The target was a DUF1465 family protein from Hyphomicrobiales.

Target sequence: MASPTSKETASAVTVDFGSRFAESEPFDRIYQEGMRLIEETAAYLDGDGRHESAGLPQLVAVAYATESMRLTTRLMQLASWLLLQRAEKNREMSPEEIRFERGRIDLAELGAGAAIEGAEDLPATLRDLVRRSLRLHERIMRLDGMLRDDTRTVPRPVPSPARERVDRLRDAFGTASE

Starting minibinder: MIKKLEELADRAKELYEELQDIAEEMKKNDPSAEEIAKLEKEAEPLLEENQQILSDAIEILKEIESEDDS

The predicted pose of the binder on its target:
Amino acid sequence: MASPTSKETASAVTVDFGSRFAESEPFDRIYQEGMRLIEETAAYLDGDGRHESAGLPQLVAVAYATESMRLTTRLMQLASWLLLQRAEKNREMSPEEIRFERGRIDLAELGAGAAIEGAEDLPATLRDLVRRSLRLHERIMRLDGMLRDDTRTVPRPVPSPARERVDRLRDAFGTASE
Amino acid sequence: MIKKLEELADRAKELYEELQDIAEEMKKNDPSAEEIAKLEKEAEPLLEENQQILSDAIEILKEIESEDDS
Repeated sequence: MASPTSKETASAVTVDFGSRFAESEPFDRIYQEGMRLIEETAAYLDGDGRHESAGLPQLVAVAYATESMRLTTRLMQLASWLLLQRAEKNREMSPEEIRFERGRIDLAELGAGAAIEGAEDLPATLRDLVRRSLRLHERIMRLDGMLRDDTRTVPRPVPSPARERVDRLRDAFGTASE
Repeated sequence: MIKKLEELADRAKELYEELQDIAEEMKKNDPSAEEIAKLEKEAEPLLEENQQILSDAIEILKEIESEDDS
């Protein structure tokens, strides 16, 4: 029973998936959507969002700050992922460097997350930006899953100094609260 | 570059985690108006830094875009 069918054709077709995807039209659309979403978010938070948040009830104003920061974190990590794929296209990073940096992005933590009390009363623009960021996140998770299936064994990365400090604080707080 | 953007993302995550403690207090305790006002005041500087993080990220992304413009 040792004969997995001779679908070596399929294997040959997918050999360059990562680099061919970065040059593809679907990648261009996701990349442009991500950049536009970041621009719109920054313009909103620095513009109309300042006025709209000032008029919110205090409970909703805290929810506004919480969701805005969660949105920013999500967008920054998604942008990092998109730039890694673009850096591969431009040959600015080696495949080993790209694999290392992509492994540092924990896409699973960027989803919807915990419900925020008062979020249903947030300004419509902010709610729309959040919704669009979650749709972008979902698309990127699917693409990342396909890329990881092509590279099964990824070595453990060397921790950065900043990441090590964050990890130490997280361990200290986690142990202390339990 | 990518490292600068990752540093901004790490800082944004730190701000979010600090504010999560504030949000959890409001979720758990049904705080008084005085407590809510205090939490809102604690959140203001975090929100200002978050807006700066996005502005800094936009500048990085625009630099990258202009280098790749064909």

All structures and mutation effects here came from comparing computed models, and none were measured.

## Design 1: K13H and I36L

For the K13H/I36L variant, predicted binding was on par with the starting design, which remained the current lead. In binder helix 1, K13 had only grazed target T73, while histidine made a backbone hydrogen bond to it, with no evident benefit. In helix 2, leucine rested against target Q58 as the similarly sized isoleucine had.

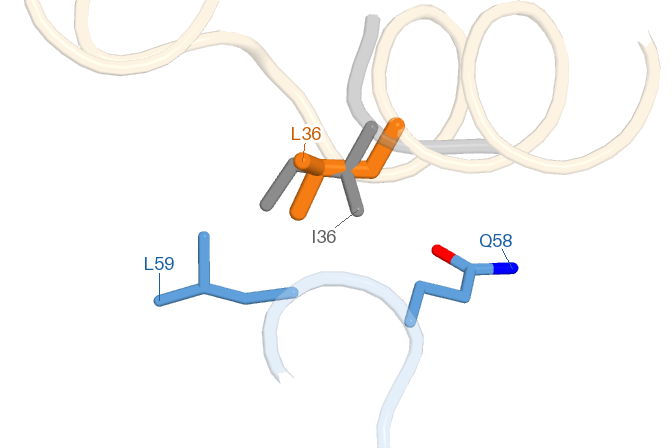
I36L beside target Q58 and L59, with the old side chain gray, the new one orange and target residues blue. Each close-up shows one of several predicted models, with close polar atoms joined by dashes; some don't hold up in repeat predictions, and the text doesn't count them.

## Design 2: I22V and L47H

The I22V and L47H mutations spared predicted affinity and were not kept. Shortening binder I22 removed only a faint touch on target V62. Histidine at binder position 47 lay against target Y64 and A65 just as leucine had, suggesting room for some polarity there.

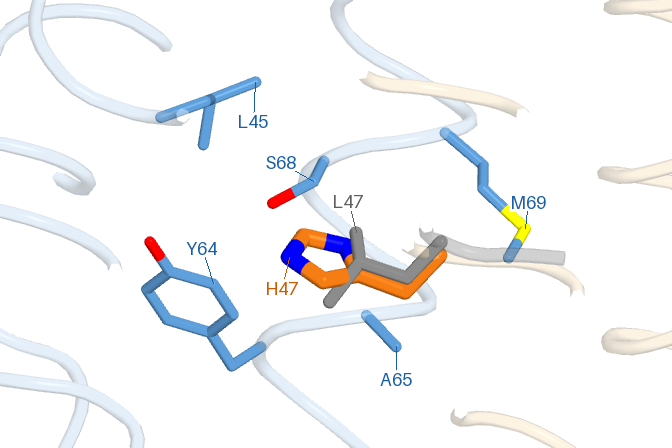
L47H with target Y64, A65 and M69.

## Design 3: I2L and Q51A

With I2L and Q51A, modelled binding stayed flat, so the lead stood. Binder residue 2 moved from target L83 and L84 to loop residue M93, swapping greasy partners. Binder A51 still touched target L45 but lost glutamine's hydrogen bonds to the L45 backbone and R50, which therefore looked dispensable.

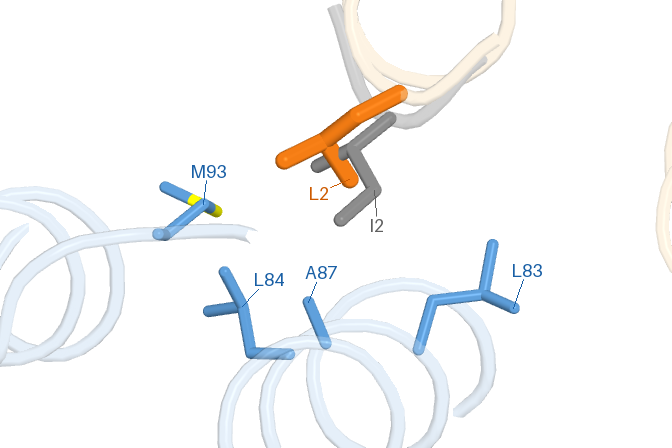
I2L near target L83, L84 and M93.

## Design 4: E6Y and E40T

Carrying E6Y and E40T, the binder was predicted to bind much like the lead, which stayed. Binder E6 had formed a salt bridge with target R104 while sitting near the like-charged E101. Tyrosine traded both for packing against target S80, E101 and I105. Binder T40 kept glutamate's hydrogen bond to target Q58 but lost its packing there and at A61.

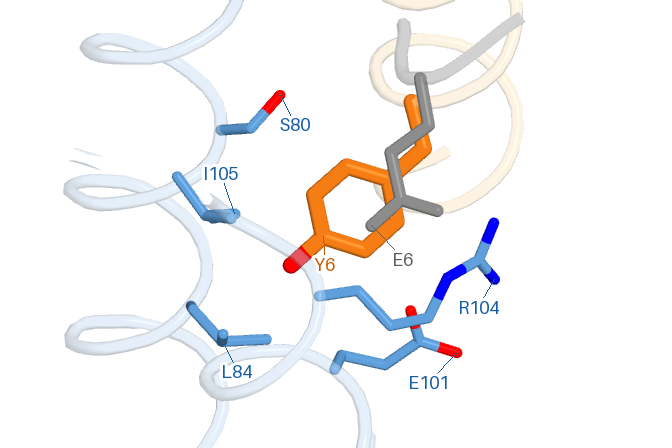
E6Y among target S80, E101, R104 and I105.

## Design 5: I2V and A37K

Expected binding for the I2V/A37K variant matched the lead's, and neither mutation was retained. The smaller valine at binder position 2 still reached target L83 and L84. Binder A37 had merely brushed target Q58, and lysine found no lasting partner, as might be expected at an interface's edge.

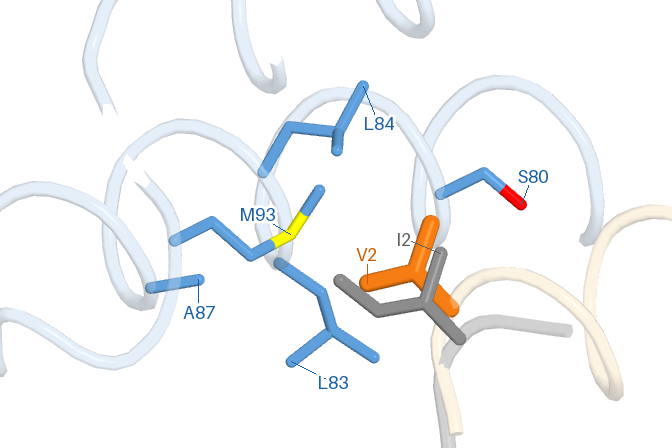
I2V beside target L83 and L84.

## Design 6: L5V and L61Q

The L5V and L61Q mutations compromised predicted affinity and were dropped. Binder L5 had leaned on target A79, and binder L61 on M35, I38 and L83. The variant could not be placed reliably, so its contacts were unknown. Valine's shorter reach or a polar amide in that hydrophobic patch could have been responsible.

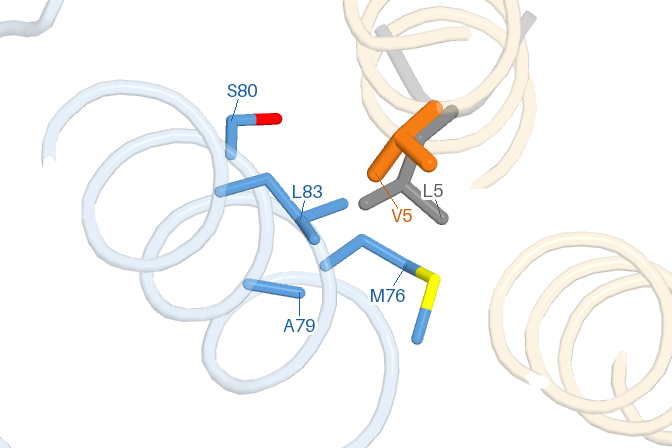
L5V near target A79, S80 and L83.

## Design 7: A12H and I58P

A12H with I58P sent modelled binding far below the lead's, and both were discarded. Binder A12 had made a backbone hydrogen bond to target T73, while binder I58 covered target I38, E39 and A42. No dependable complex emerged. Proline may have disrupted helix 2, since it cannot donate a backbone hydrogen bond, and histidine may have crowded alanine's spot.

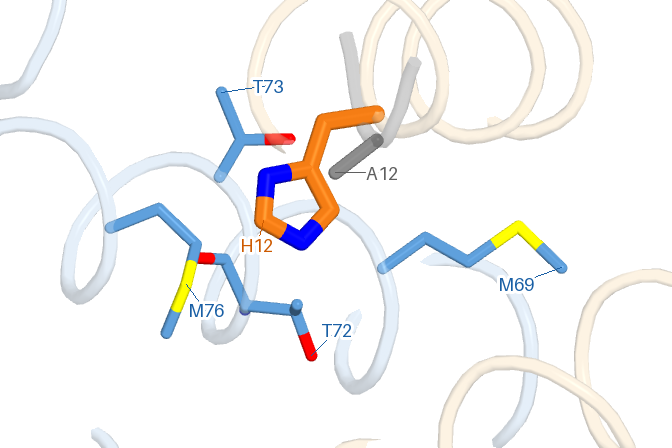
A12H laid onto the earlier design's pose, near target M69, T72, T73 and M76.

## Design 8: L61A and D68E

Carrying L61A and D68E, the design was probably a weaker binder, by prediction, and was set aside. Its placement was uncertain. Alanine would cover little of target M35, I38 and L83, making it the likelier culprit. Still, glutamate's extra length could have disturbed binder D68's salt bridge to target R86 and hydrogen bond to N90.

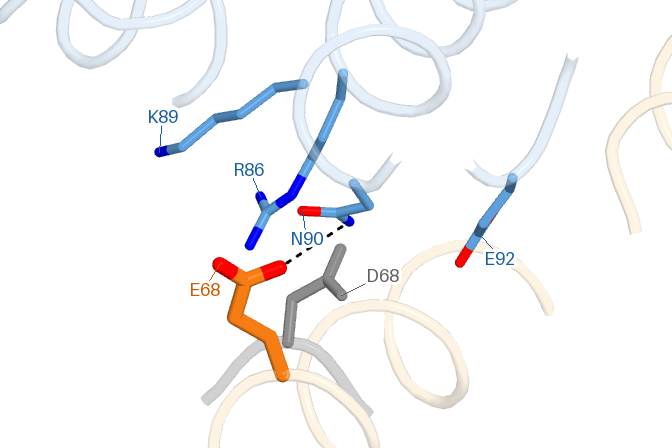
D68E near target R86, N90 and E92.

## Design 9: L19I and N50Y

For the L19I/N50Y variant, we'd expect weaker binding, so the lead held. Binder L19 had nestled against target A65, T66 and M69, while binder N50 touched M69 and hydrogen-bonded to T72. With no trustworthy model of the new complex, isoleucine's branching and tyrosine's bulk both remained suspects.

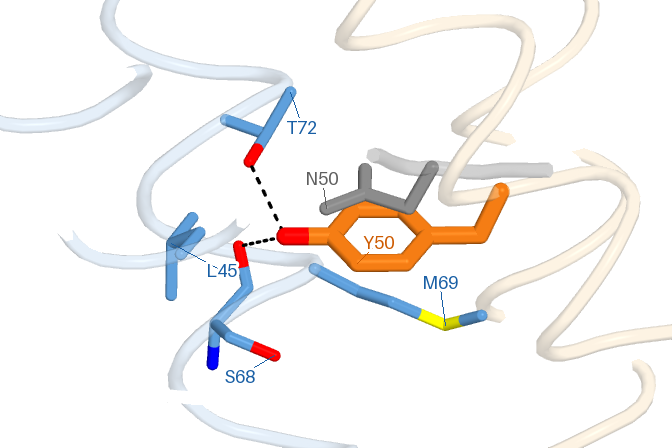
N50Y beside target S68, M69 and T72.

## Design 10: E40L and L54T

The E40L and L54T mutations lowered predicted affinity and went no further. Leucine could not repeat binder E40's hydrogen bond to target Q58. Threonine offered less hydrophobic surface than binder L54 had laid against target T41, A42 and T72. Either loss might have mattered, but the binding geometry was unresolved.

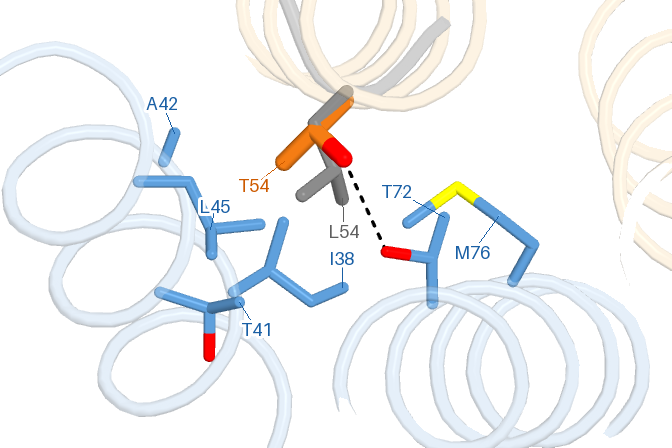
L54T among target T41, A42 and T72.

## Design 11: I36V and D68S

With I36V and D68S, computed binding was flat, leaving the lead unchanged. Binder V36 still met target Q58. Serine at binder position 68 replaced the salt bridge to target R86 with a hydrogen bond and lost the bond to N90. Removing the charge near target E92 may have compensated.

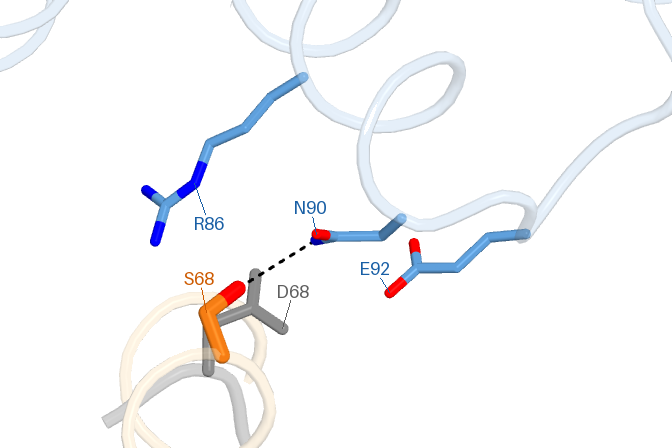
D68S with target R86, N90 and E92.

## Design 12: K3Y and L61F

Carrying K3Y and L61F, the binder was predicted to bind far more strongly and became the current lead. Binder F61 kept leucine's contacts with target M35, I38 and L83 and extended to Y31 and A79. Binder K3 had lacked a steady partner, and tyrosine only skimmed target M93 and E101. Binder I2 also gained target S80. Fuller coverage of the hydrophobic patch by phenylalanine seemed the likeliest cause, though the mutations were not tested separately.

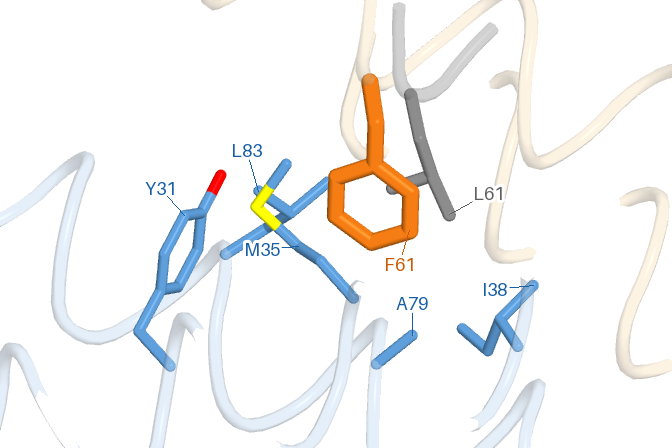
L61F among target Y31, M35, I38, A79 and L83.

## Design 13: I58R and F61L

For the I58R/F61L variant, expected binding was far weaker than the current lead's, so both mutations were rejected. Binder I58 had rested on target E39, and arginine added a salt bridge to it plus contact with A42. However, leucine at binder position 61 gave up target Y31, A79 and L83, and helix 1 lost packing at target S80 and T73. This fitted the ring being important, although arginine may have carried its own cost.

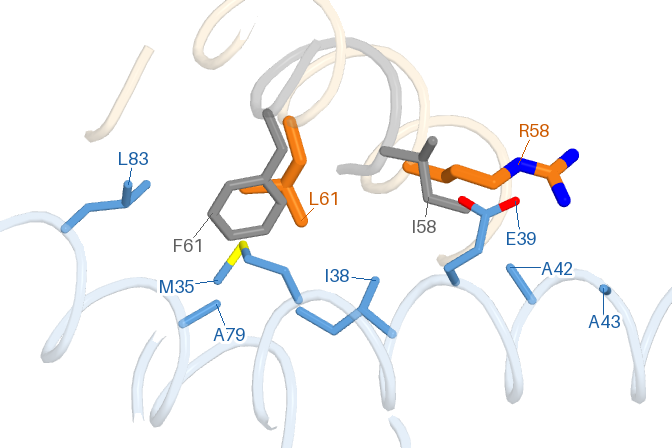
F61L and I58R with target M35, I38, E39, A42, A79 and L83.

## Design 14: L5M and E6K

The L5M and E6K mutations boosted predicted affinity and joined K3Y and L61F in the new lead. Binder M5 preserved leucine's packing against target A79, S80 and L83 and added a backbone hydrogen bond to S80. Reversing the charge at binder position 6 moved the salt bridge from target R104 to E101, leaving R104 as the like-charged neighbor. That looked like an even trade, so the contacts did not settle which mutation helped.

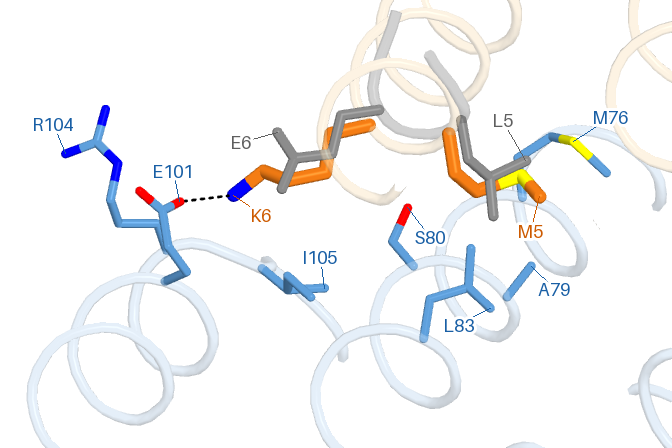
L5M and E6K with target A79, S80, L83, E101 and R104.

## Design 15: L8M and A12H

L8M with A12H brought modelled binding down sharply, and the lead stayed. Binder M8 settled onto target M76, which leucine had hardly reached. Binder H12 touched target M69 and hydrogen-bonded to T73, where alanine had sat closely. But the binder shifted, pulling its I2 off target L83 and costing its M5 the A79 contact and S80 hydrogen bond. Histidine's bulk plausibly displaced helix 1, consistent with design 7, though A12H was never tried alone.

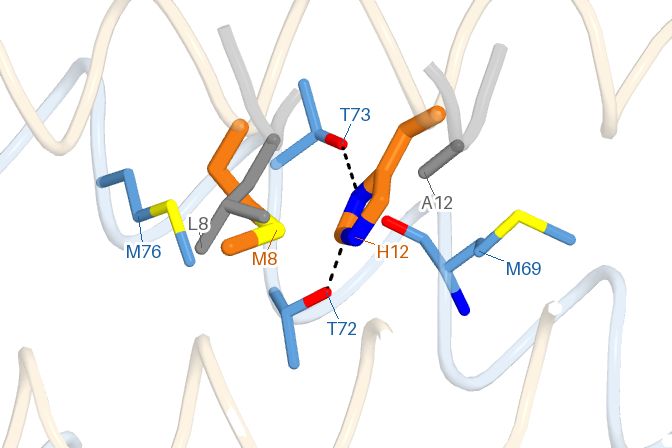
A12H and L8M near target M69, T73 and M76, with the old binder laid onto the new pose.

## The final design and the target's preferences

Design 14 was the best overall, with K3Y, L5M, E6K and L61F together predicted to bind far better than the start.

Final sequence: MIYKMKELADRAKELYEELQDIAEEMKKNDPSAEEIAKLEKEAEPLLEENQQILSDAIEIFKEIESEDDS

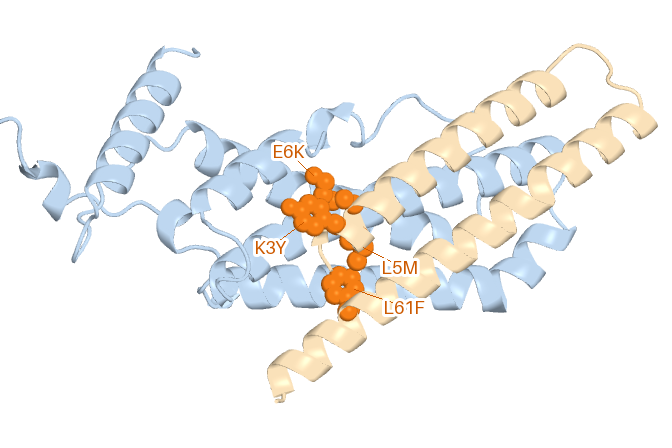
The whole final complex, with the target pale blue, the binder pale orange and side chains that differ from the start as orange spheres.

The predictions favored two binder helices covering the target's hydrophobic helical face. Binder position 61 appeared to want a large hydrophobe, with phenylalanine spanning target Y31, M35, I38, A79 and L83. Position 5 suited a long nonpolar side chain against target A79, S80 and L83, alongside lysine at 6 facing E101. Small alanine fitted at 12 against target T73. Binder L19, N50, L54 and I58 looked worth preserving, while positions 2, 36, 47 and 68 tolerated the conservative or polar swaps in designs 1, 2, 3, 5 and 11.

Since mutations came in pairs, the cautions were inferences. The models argued against small or polar residues at binder position 61, bulk at 12 or 50, shortening 5 or 54, proline or arginine at 58, and gaining a polar contact at the expense of hydrophobic packing.